Editing a nanobody against an arginine-rich helix

One arginine stood out in this binding site, set on a helix with a second arginine right beside it and a third about a turn away. The helix belonged to the UPF0102 protein H0V19_06095 from Actinomycetota, and the binder was a nanobody of 114 residues. Every structure here was a prediction, and every outcome came from comparing modelled interfaces, with nothing measured.

The target sequence, possibly one domain of the protein: MTSTTNRLGRAGEELAARHLERAGYTIVARNWRVTLEGLRGELDIVARDGDALVFCEVKTRRGATLGDEPLAAVTGSKQRQLRRLVGLYLAREGAGAAEVRFDVVGVSWPAGGGAADLVHLRGAF

The starting nanobody: QVQLVESGGGLVQVGGSLRLSCVVSGSGVGLYLIGWYRQAPGKRREMVADILLGSFIDYAGSVKGRFTISRDNAKKTSYLQMNNVKPEDTGVYYCRLLSRGSYWGQGTQVTVSS

Here is the predicted structure of the unmutated complex.
Amino acid sequence: MTSTTNRLGRAGEELAARHLERAGYTIVARNWRVTLEGLRGELDIVARDGDALVFCEVKTRRGATLGDEPLAAVTGSKQRQLRRLVGLYLAREGAGAAEVRFDVVGVSWPAGGGAADLVHLRGAF
Amino acid sequence: QVQLVESGGGLVQVGGSLRLSCVVSGSGVGLYLIGWYRQAPGKRREMVADILLGSFIDYAGSVKGRFTISRDNAKKTSYLQMNNVKPEDTGVYYCRLLSRGSYWGQGTQVTVSS
């Protein structure tokens, strides 16, 4: 049985994926994982936006609007981790010459129910 | 198939300088995610400097401003310039390549004497 946090995360990632598709992106991969000594983590969504290969971090929260918290605040440590993961992705998947961009999609589920709020930051870092 | 060979280690006086080299060999490899790590006696191996995607460079706080990582893609070589060395810089220095897998060199000893 999946915890409530896991279900919200999966639901938020699904909404992000659909949003990206409606915005004209092509989804290339989801939940691409690495477990190597000194590098462990996951790329949430990999997509193409025209000539750019876009790595989209999805952040999901309950009860707050995305404008009330620094959603784009992917920590410096997380940004460095993502750059390592993306470098490995490019090496393994043969995309070393691609234009690379990092997007963030924030998804917030209102406490009283109803539609999720979604904010998409293109080129967030 | 992929091999990393460090060189340039040795004895250096406090405040001195030393340049480490890492030559990478093997077909189909680039220097995308090449970096330097070190291990002091009794301590865990720690990152010293990494070259990240987009030409971003990450340094450990303890070496920022004193060490410089670089690479020469034509020679498949990474360099670690160590300036103003301190006793706490003593340890075995390893280069690491993240490519299709994780590859390490054999290590080169750096000993800082007072």

Residues are numbered sequentially along each chain, without an antibody scheme. The central arginine was the target's R83, and its neighbours were R80 and R84. In the starting model, the binder's CDR2 lay across all three, with L33 of CDR1 further along the helix and CDR3 reaching a target loop around E37 and L39. A script chose the edits, and each variant was compared with the incumbent, the best design up to that point.

D58F, in CDR2, was expected to hurt. The binder's aspartate had packed against the target's R80 and formed salt bridges with R80 and R84. Phenylalanine cannot balance those positive charges, which may be why the variant had no reliable placement on the target.

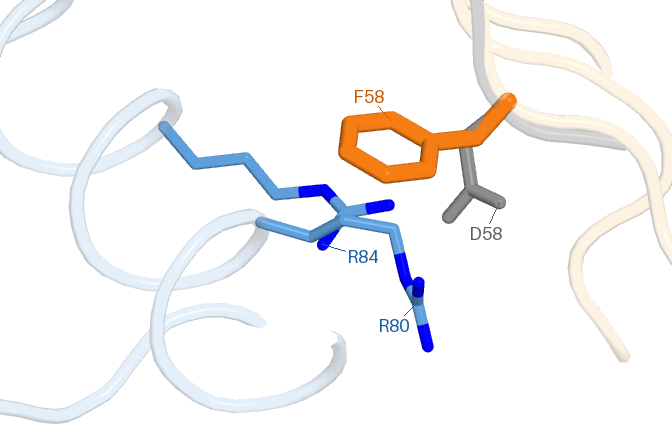
D58F laid onto the earlier pose near the target's R80 and R84, with the old side chain gray, the new one orange and target residues blue. These views use one predicted model apiece and draw its polar contacts as dashes; a bond that most other predictions lack is treated as absent in the text.

With L33Y and R100E together, predicted affinity fell. The binder's L33 had rested on the target's R84, G87 and L88, while its R100, in CDR3, made a backbone hydrogen bond to the target's R92. The new complex was too uncertain to read. Either a bulky ring against the helix or the charge reversal could have been responsible.

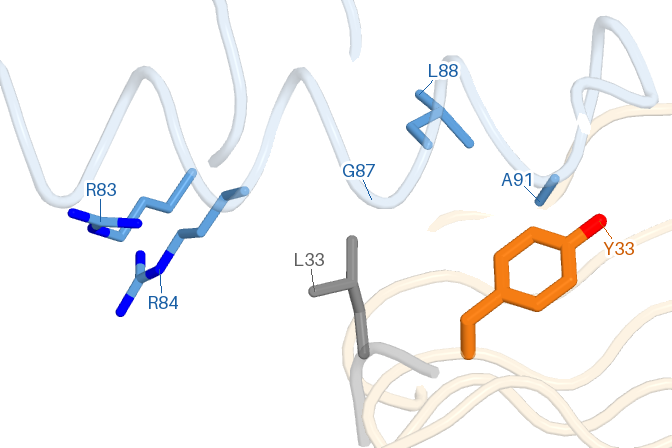
L33Y beside the target's R83, R84, G87, L88 and A91.

The combination of L33E, L52V and S102N lowered computed binding. It put a charge on the binder's leucine facing the target's G87 and L88, shortened the leucine lying across the three arginines, and altered a CDR3 serine that only grazed the target's L36 and E37. No dependable pose emerged. Lost nonpolar packing was a plausible cause, though no edit was isolated.

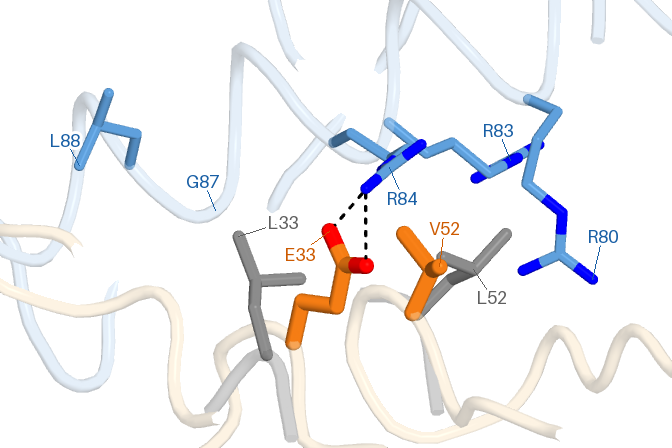
L52V and L33E with the target's R80, R83, R84, G87 and L88.

For S99Q alone, the predicted effect was negative. This CDR3 serine had just brushed the target's L88, A91 and R92, and the glutamine version could not be placed with confidence. A longer side chain may have lacked room so close to the helix.

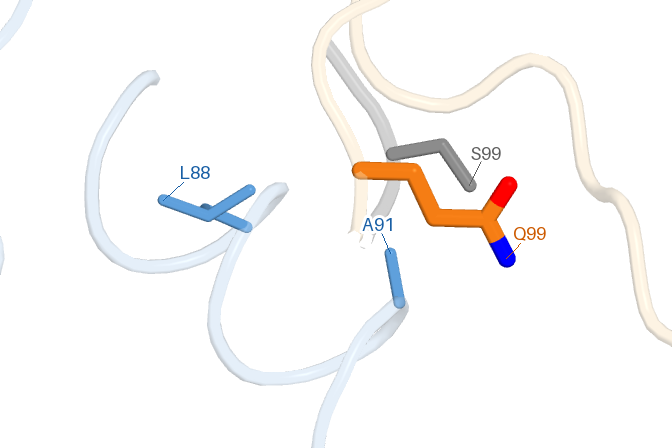
S99Q next to the target's L88 and A91.

Y32I with S99A left predicted affinity about where it was. The binder's alanine kept the serine's light contact with the target's L88, A91 and R92, suggesting that the hydroxyl was dispensable. In CDR1, Y32 had only skimmed the target's A91, and isoleucine found no consistent partner. Neither edit was kept.

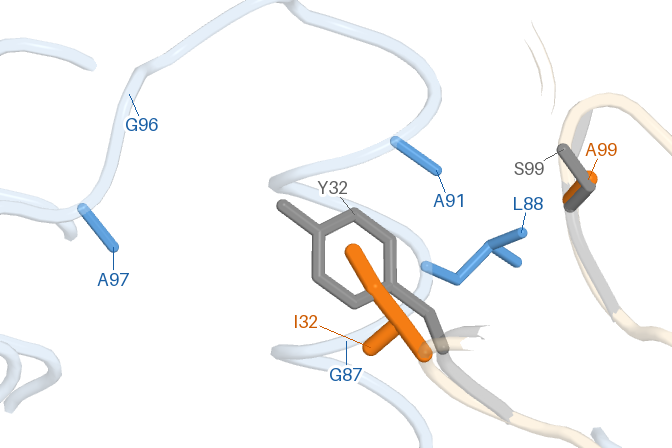
S99A and Y32I near the target's G87, L88, A91, G96 and A97.

Pairing Y32F with D58Y was expected to reduce affinity. The first edit removed a hydroxyl from a marginal binder residue, and the second again replaced the aspartate facing the target's R80 and R84 with a ring. The pose became uncertain. The lost salt bridges were the likelier cause, given D58F, but Y32F was not tested separately.

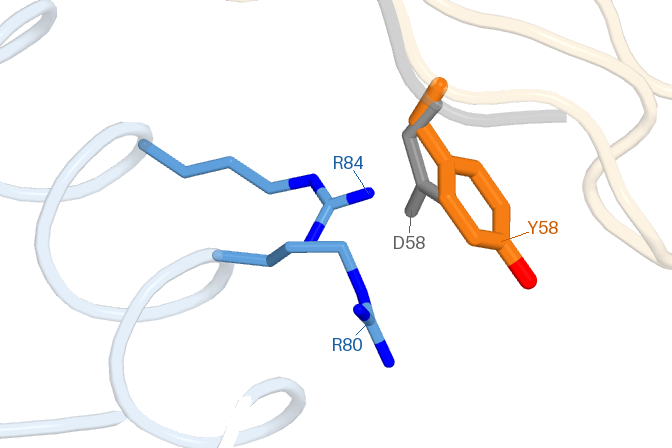
D58Y laid onto the earlier pose beside the target's R80 and R84.

Computed binding went down with R100D, and the model settled on no clear arrangement. The binder's arginine had bonded to the target's R92 through its backbone, which aspartate also has, so that contact did not explain the result. An acid near a target arginine was evidently no guarantee of a predicted gain.

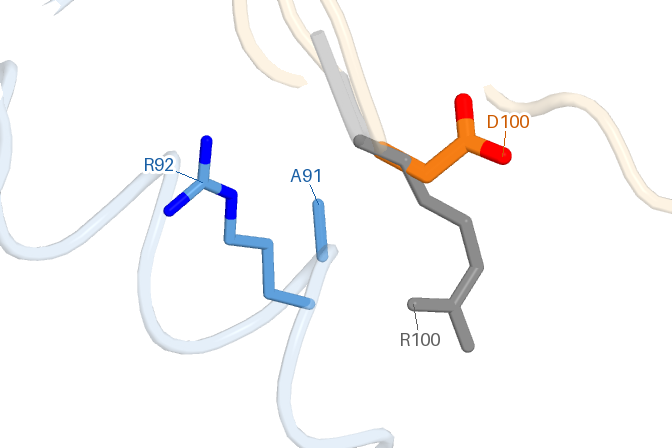
R100D with the target's A91 and R92.

L52N, R96K and S99V, made together, were expected to hurt. The binder's L52 had covered the arginine cluster, R96 in CDR3 had hydrogen-bonded to the backbone of the target's E37, and S99 had sat at the edge of the helix. A more polar residue, a shorter base and a branched side chain each offered a way to disturb the fit, and without a trustworthy pose they could not be told apart.

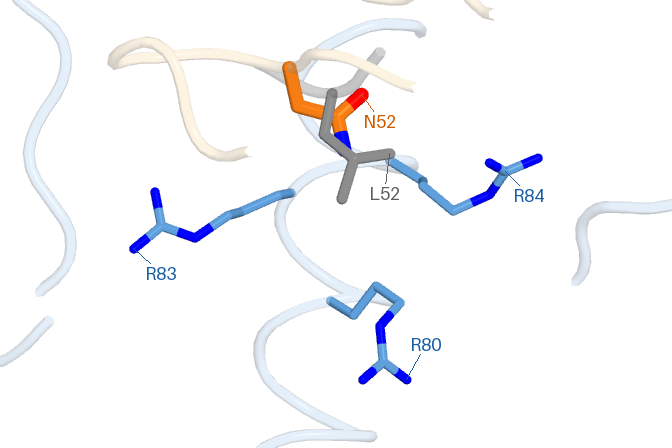
L52N against the target's R80, R83 and R84.

On its own, S99V also made predicted affinity fall, leaving no convincing complex. With glutamine unfavourable and alanine apparently tolerated, binder position 99 seemed to need a small side chain where it approached the target's L88 and A91.

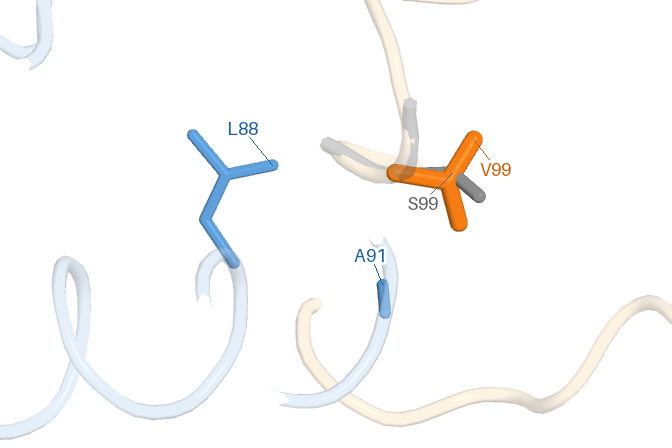
S99V beside the target's L88 and A91.

The predicted effect of L53I, D58N and R96D was negative. The binder's L53, in CDR2, had packed on the target's R83, V86, L90 and V100, and isoleucine changed its shape. Asparagine removed the charge facing the target's R80 and R84, while the new aspartate put an acid near the target's E37. Any of these could have contributed to the unresolved pose.

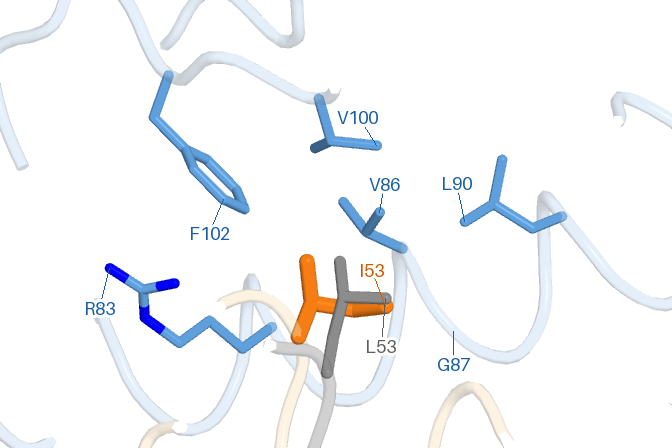
L53I among the target's R83, V86, G87, L90, V100 and F102.

I34M, in CDR1, lowered computed binding and left the placement in doubt. The binder's isoleucine had made no steady contact with the target, so the interface offered no explanation. This position usually points into a nanobody's core, and the edit may have disturbed support for the loop.

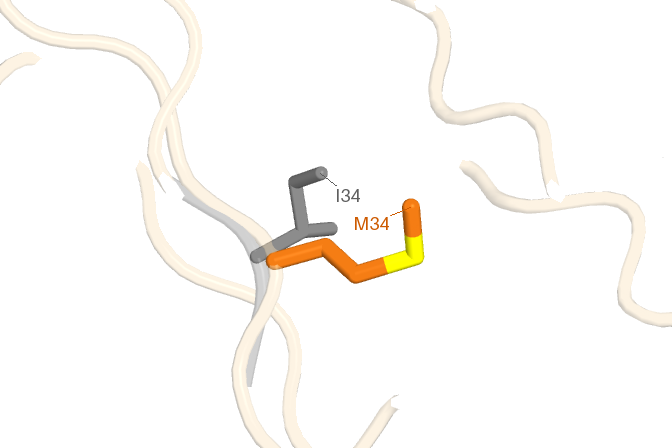
I34M, with no target residue close enough to be drawn.

With S102D, predicted affinity rose sharply. The binder's serine had grazed the target's L36 and E37, and the aspartate grazed only L36. Elsewhere, the binder's R45 gained a salt bridge with the target's E37. Meanwhile binder L53 stopped packing on target V100, binder L98 loosened from target L39, and binder R100 lost its bond to target R92. The effect was probably indirect, since the aspartate's own contact hardly accounted for its size. This variant became the incumbent.

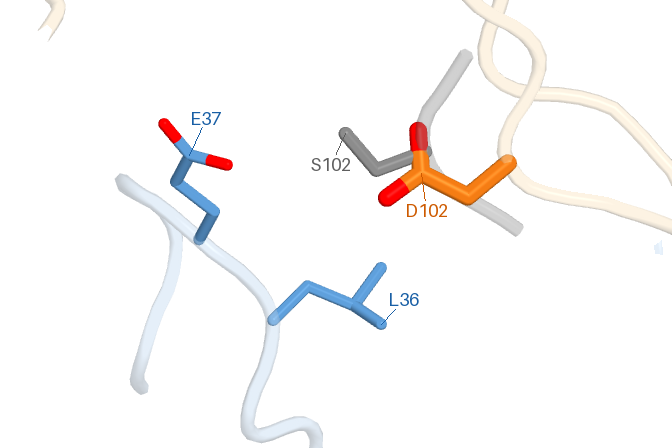
S102D near the target's L36 and E37.

F56L with L98I was expected to hurt badly. In the incumbent, the binder's F56, in CDR2, lay on the target's R83, and L98, in CDR3, lightly touched the target's L36, L39 and L88. The variant had no credible pose. Both edits kept nonpolar character, so shape may have mattered in this setting, but neither could be singled out.

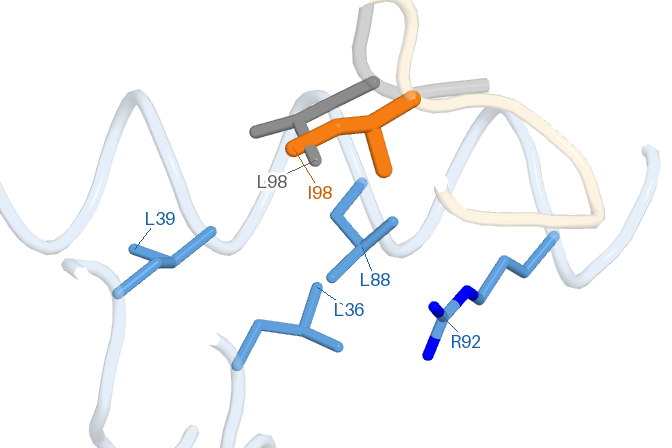
L98I with the target's L36, L39, L88 and R92.

When F56L and L98I were joined by G101F, computed binding again fell far below the incumbent's. The binder's G101, in CDR3, had no regular target contact. Adding a ring there did not make up for the other two edits, and the complex remained poorly defined.

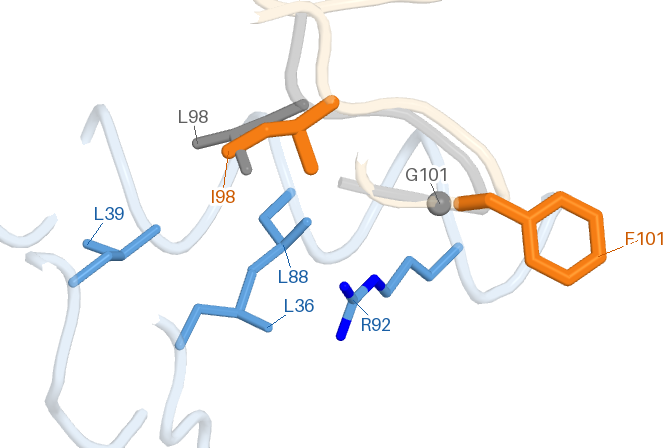
L98I and G101F near the target's L36, L39, L88 and R92.

L53N with G101F was expected to reduce affinity. The binder shifted, and position 53 moved from the target's R83 and V86 to its L90 and V100, while the new phenylalanine found no steady partner. The binder's M47 now packed on target R80, D50 paired with target R83, and L52 reached target V86. However, binder L33 left the target's G87 and L88, and the bridge from binder R45 to target E37 broke. The gains apparently did not cover the losses.

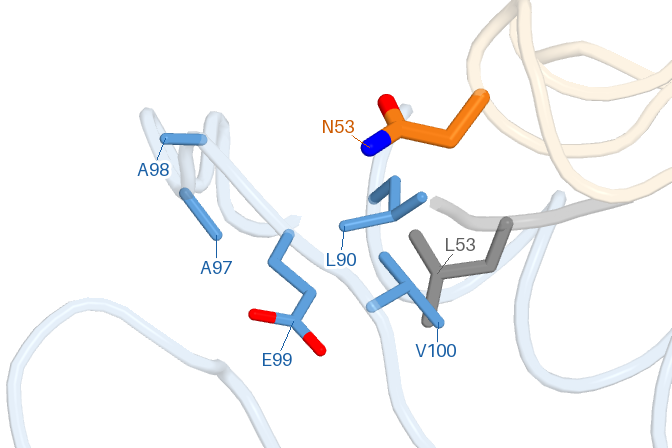
L53N with the target's L90, A97, A98, E99 and V100, the old binder laid onto the new pose.

Predicted affinity dropped steeply for L33F with R100S. The binder's L33 had packed on the target's G87 and L88, while R100 barely reached the target's A91 and R92. No firm pose was found. As with L33Y, a ring may have crowded the helix, but both variants also changed binder R100, so the cause stayed open.

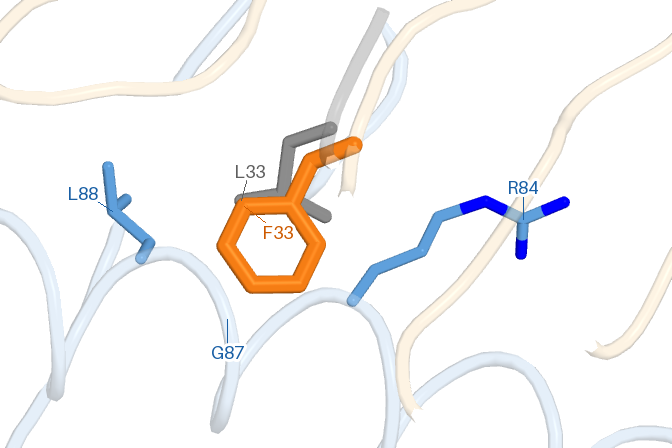
L33F against the target's R84, G87 and L88.

Together, L53N, F56L and G101F were expected to enhance affinity. The binder shifted, with the same gains and losses elsewhere as for L53N with G101F. Its N53 packed on the target's L90 and V100 and hydrogen-bonded to the backbone of target A97. Its L56 made a backbone hydrogen bond to target R83 and packed on the target's strand residues V100 and F102, while binder F101 still had no steady contact.

The only difference from that earlier pair was F56L, so the leucine earned the credit in this background. It probably fitted a nonpolar patch that the shift brought within reach, which would also allow for its poor showing in variants that retained L53. All three edits passed into the new incumbent.

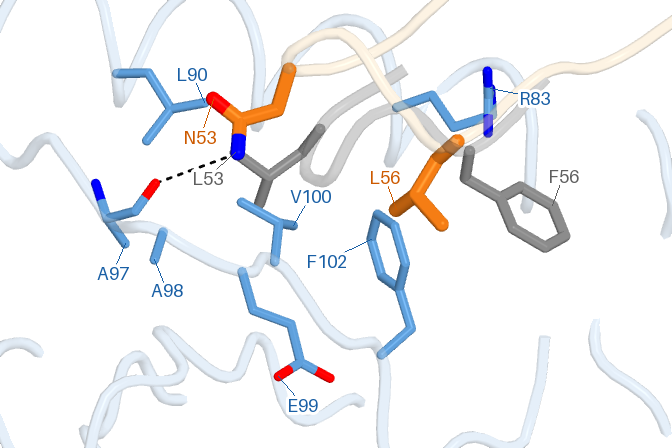
L53N and F56L with the target's R83, L90, A97, A98, V100 and F102, the old binder laid onto the new pose.

D50T, in CDR2, sent computed binding down. The binder's aspartate had formed a salt bridge with the target's R83, whereas the threonine packed on the target's A91 in a different pose altogether. That suggested the charge pair had helped hold the binder in register along the helix.

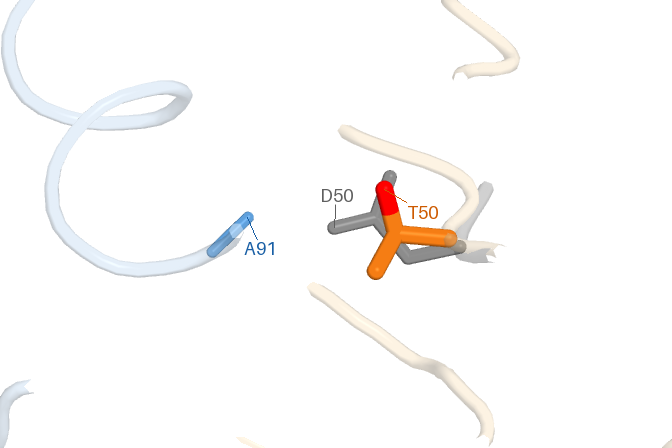
D50T beside the target's A91, the old binder laid onto the new pose.

For L56M with L98I, the predicted effect was positive. The binder's methionine kept the backbone bond to target R83 and the packing on target V100 and F102. Its I98 retained leucine's contacts with the target's L39 and R84 and added G87 and L88, and binder Y59 gained a backbone hydrogen bond to target R80. The broader packing may have suited the shifted pose, since L98I had appeared in much poorer variants before the shift, but neither edit was isolated. Both were kept.

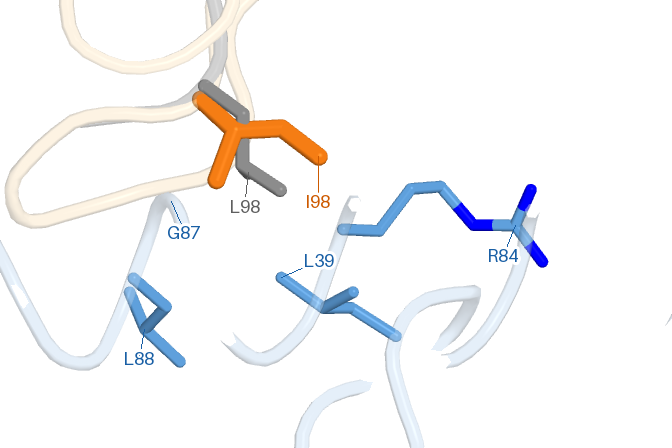
L98I among the target's L39, R84, G87 and L88.

That variant was the best overall, with a confidently modelled interface and far better predicted binding than the start. It carried L53N, F56M (by way of leucine), L98I, G101F and S102D.

Its sequence: QVQLVESGGGLVQVGGSLRLSCVVSGSGVGLYLIGWYRQAPGKRREMVADILNGSMIDYAGSVKGRFTISRDNAKKTSYLQMNNVKPEDTGVYYCRLISRFDYWGQGTQVTVSS

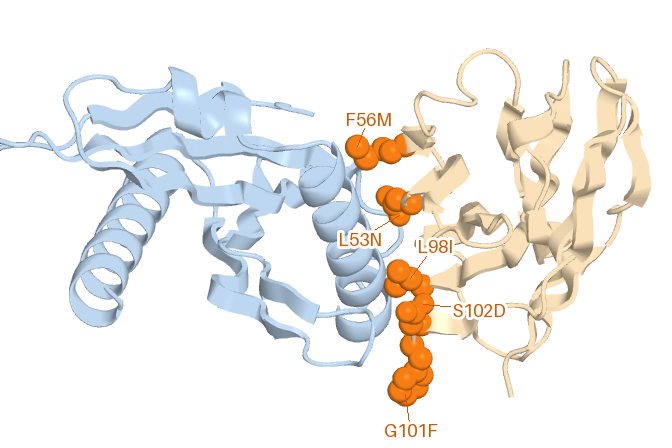
The whole final complex, with the target pale blue, the binder pale orange and side chains that differ from the start as orange spheres.

Against this target, the predictions favored acids facing the arginine cluster, with binder D50 paired to target R83 and binder D58 to target R80. Around them they favored nonpolar packing, with the binder's M47 on target R80, L33 on target R84, and L52 on the target's R83, V86 and F102. The binder's Y32 covered the target's G87, L90, A91 and G96, and its R100 lay on target A91 with a backbone bond to target R92.

The best models also placed leucine or methionine at binder position 56 against the target's V100 and F102, together with an asparagine at 53 that could bond to the target's loop backbone, at A98 in the final structure. Isoleucine at binder position 98 spanned the target's L39 and helix, and aspartate at 102 brought a large computed gain despite little direct contact.

The predictions argued against removing the binder's acids at 50 and 58, enlarging its residue 99, putting aspartate at 100 or methionine at 34, and, less certainly, replacing L33. They also argued against judging positions 53, 56 and 98 one at a time, because the same side chains fared differently as their neighbours and the pose changed.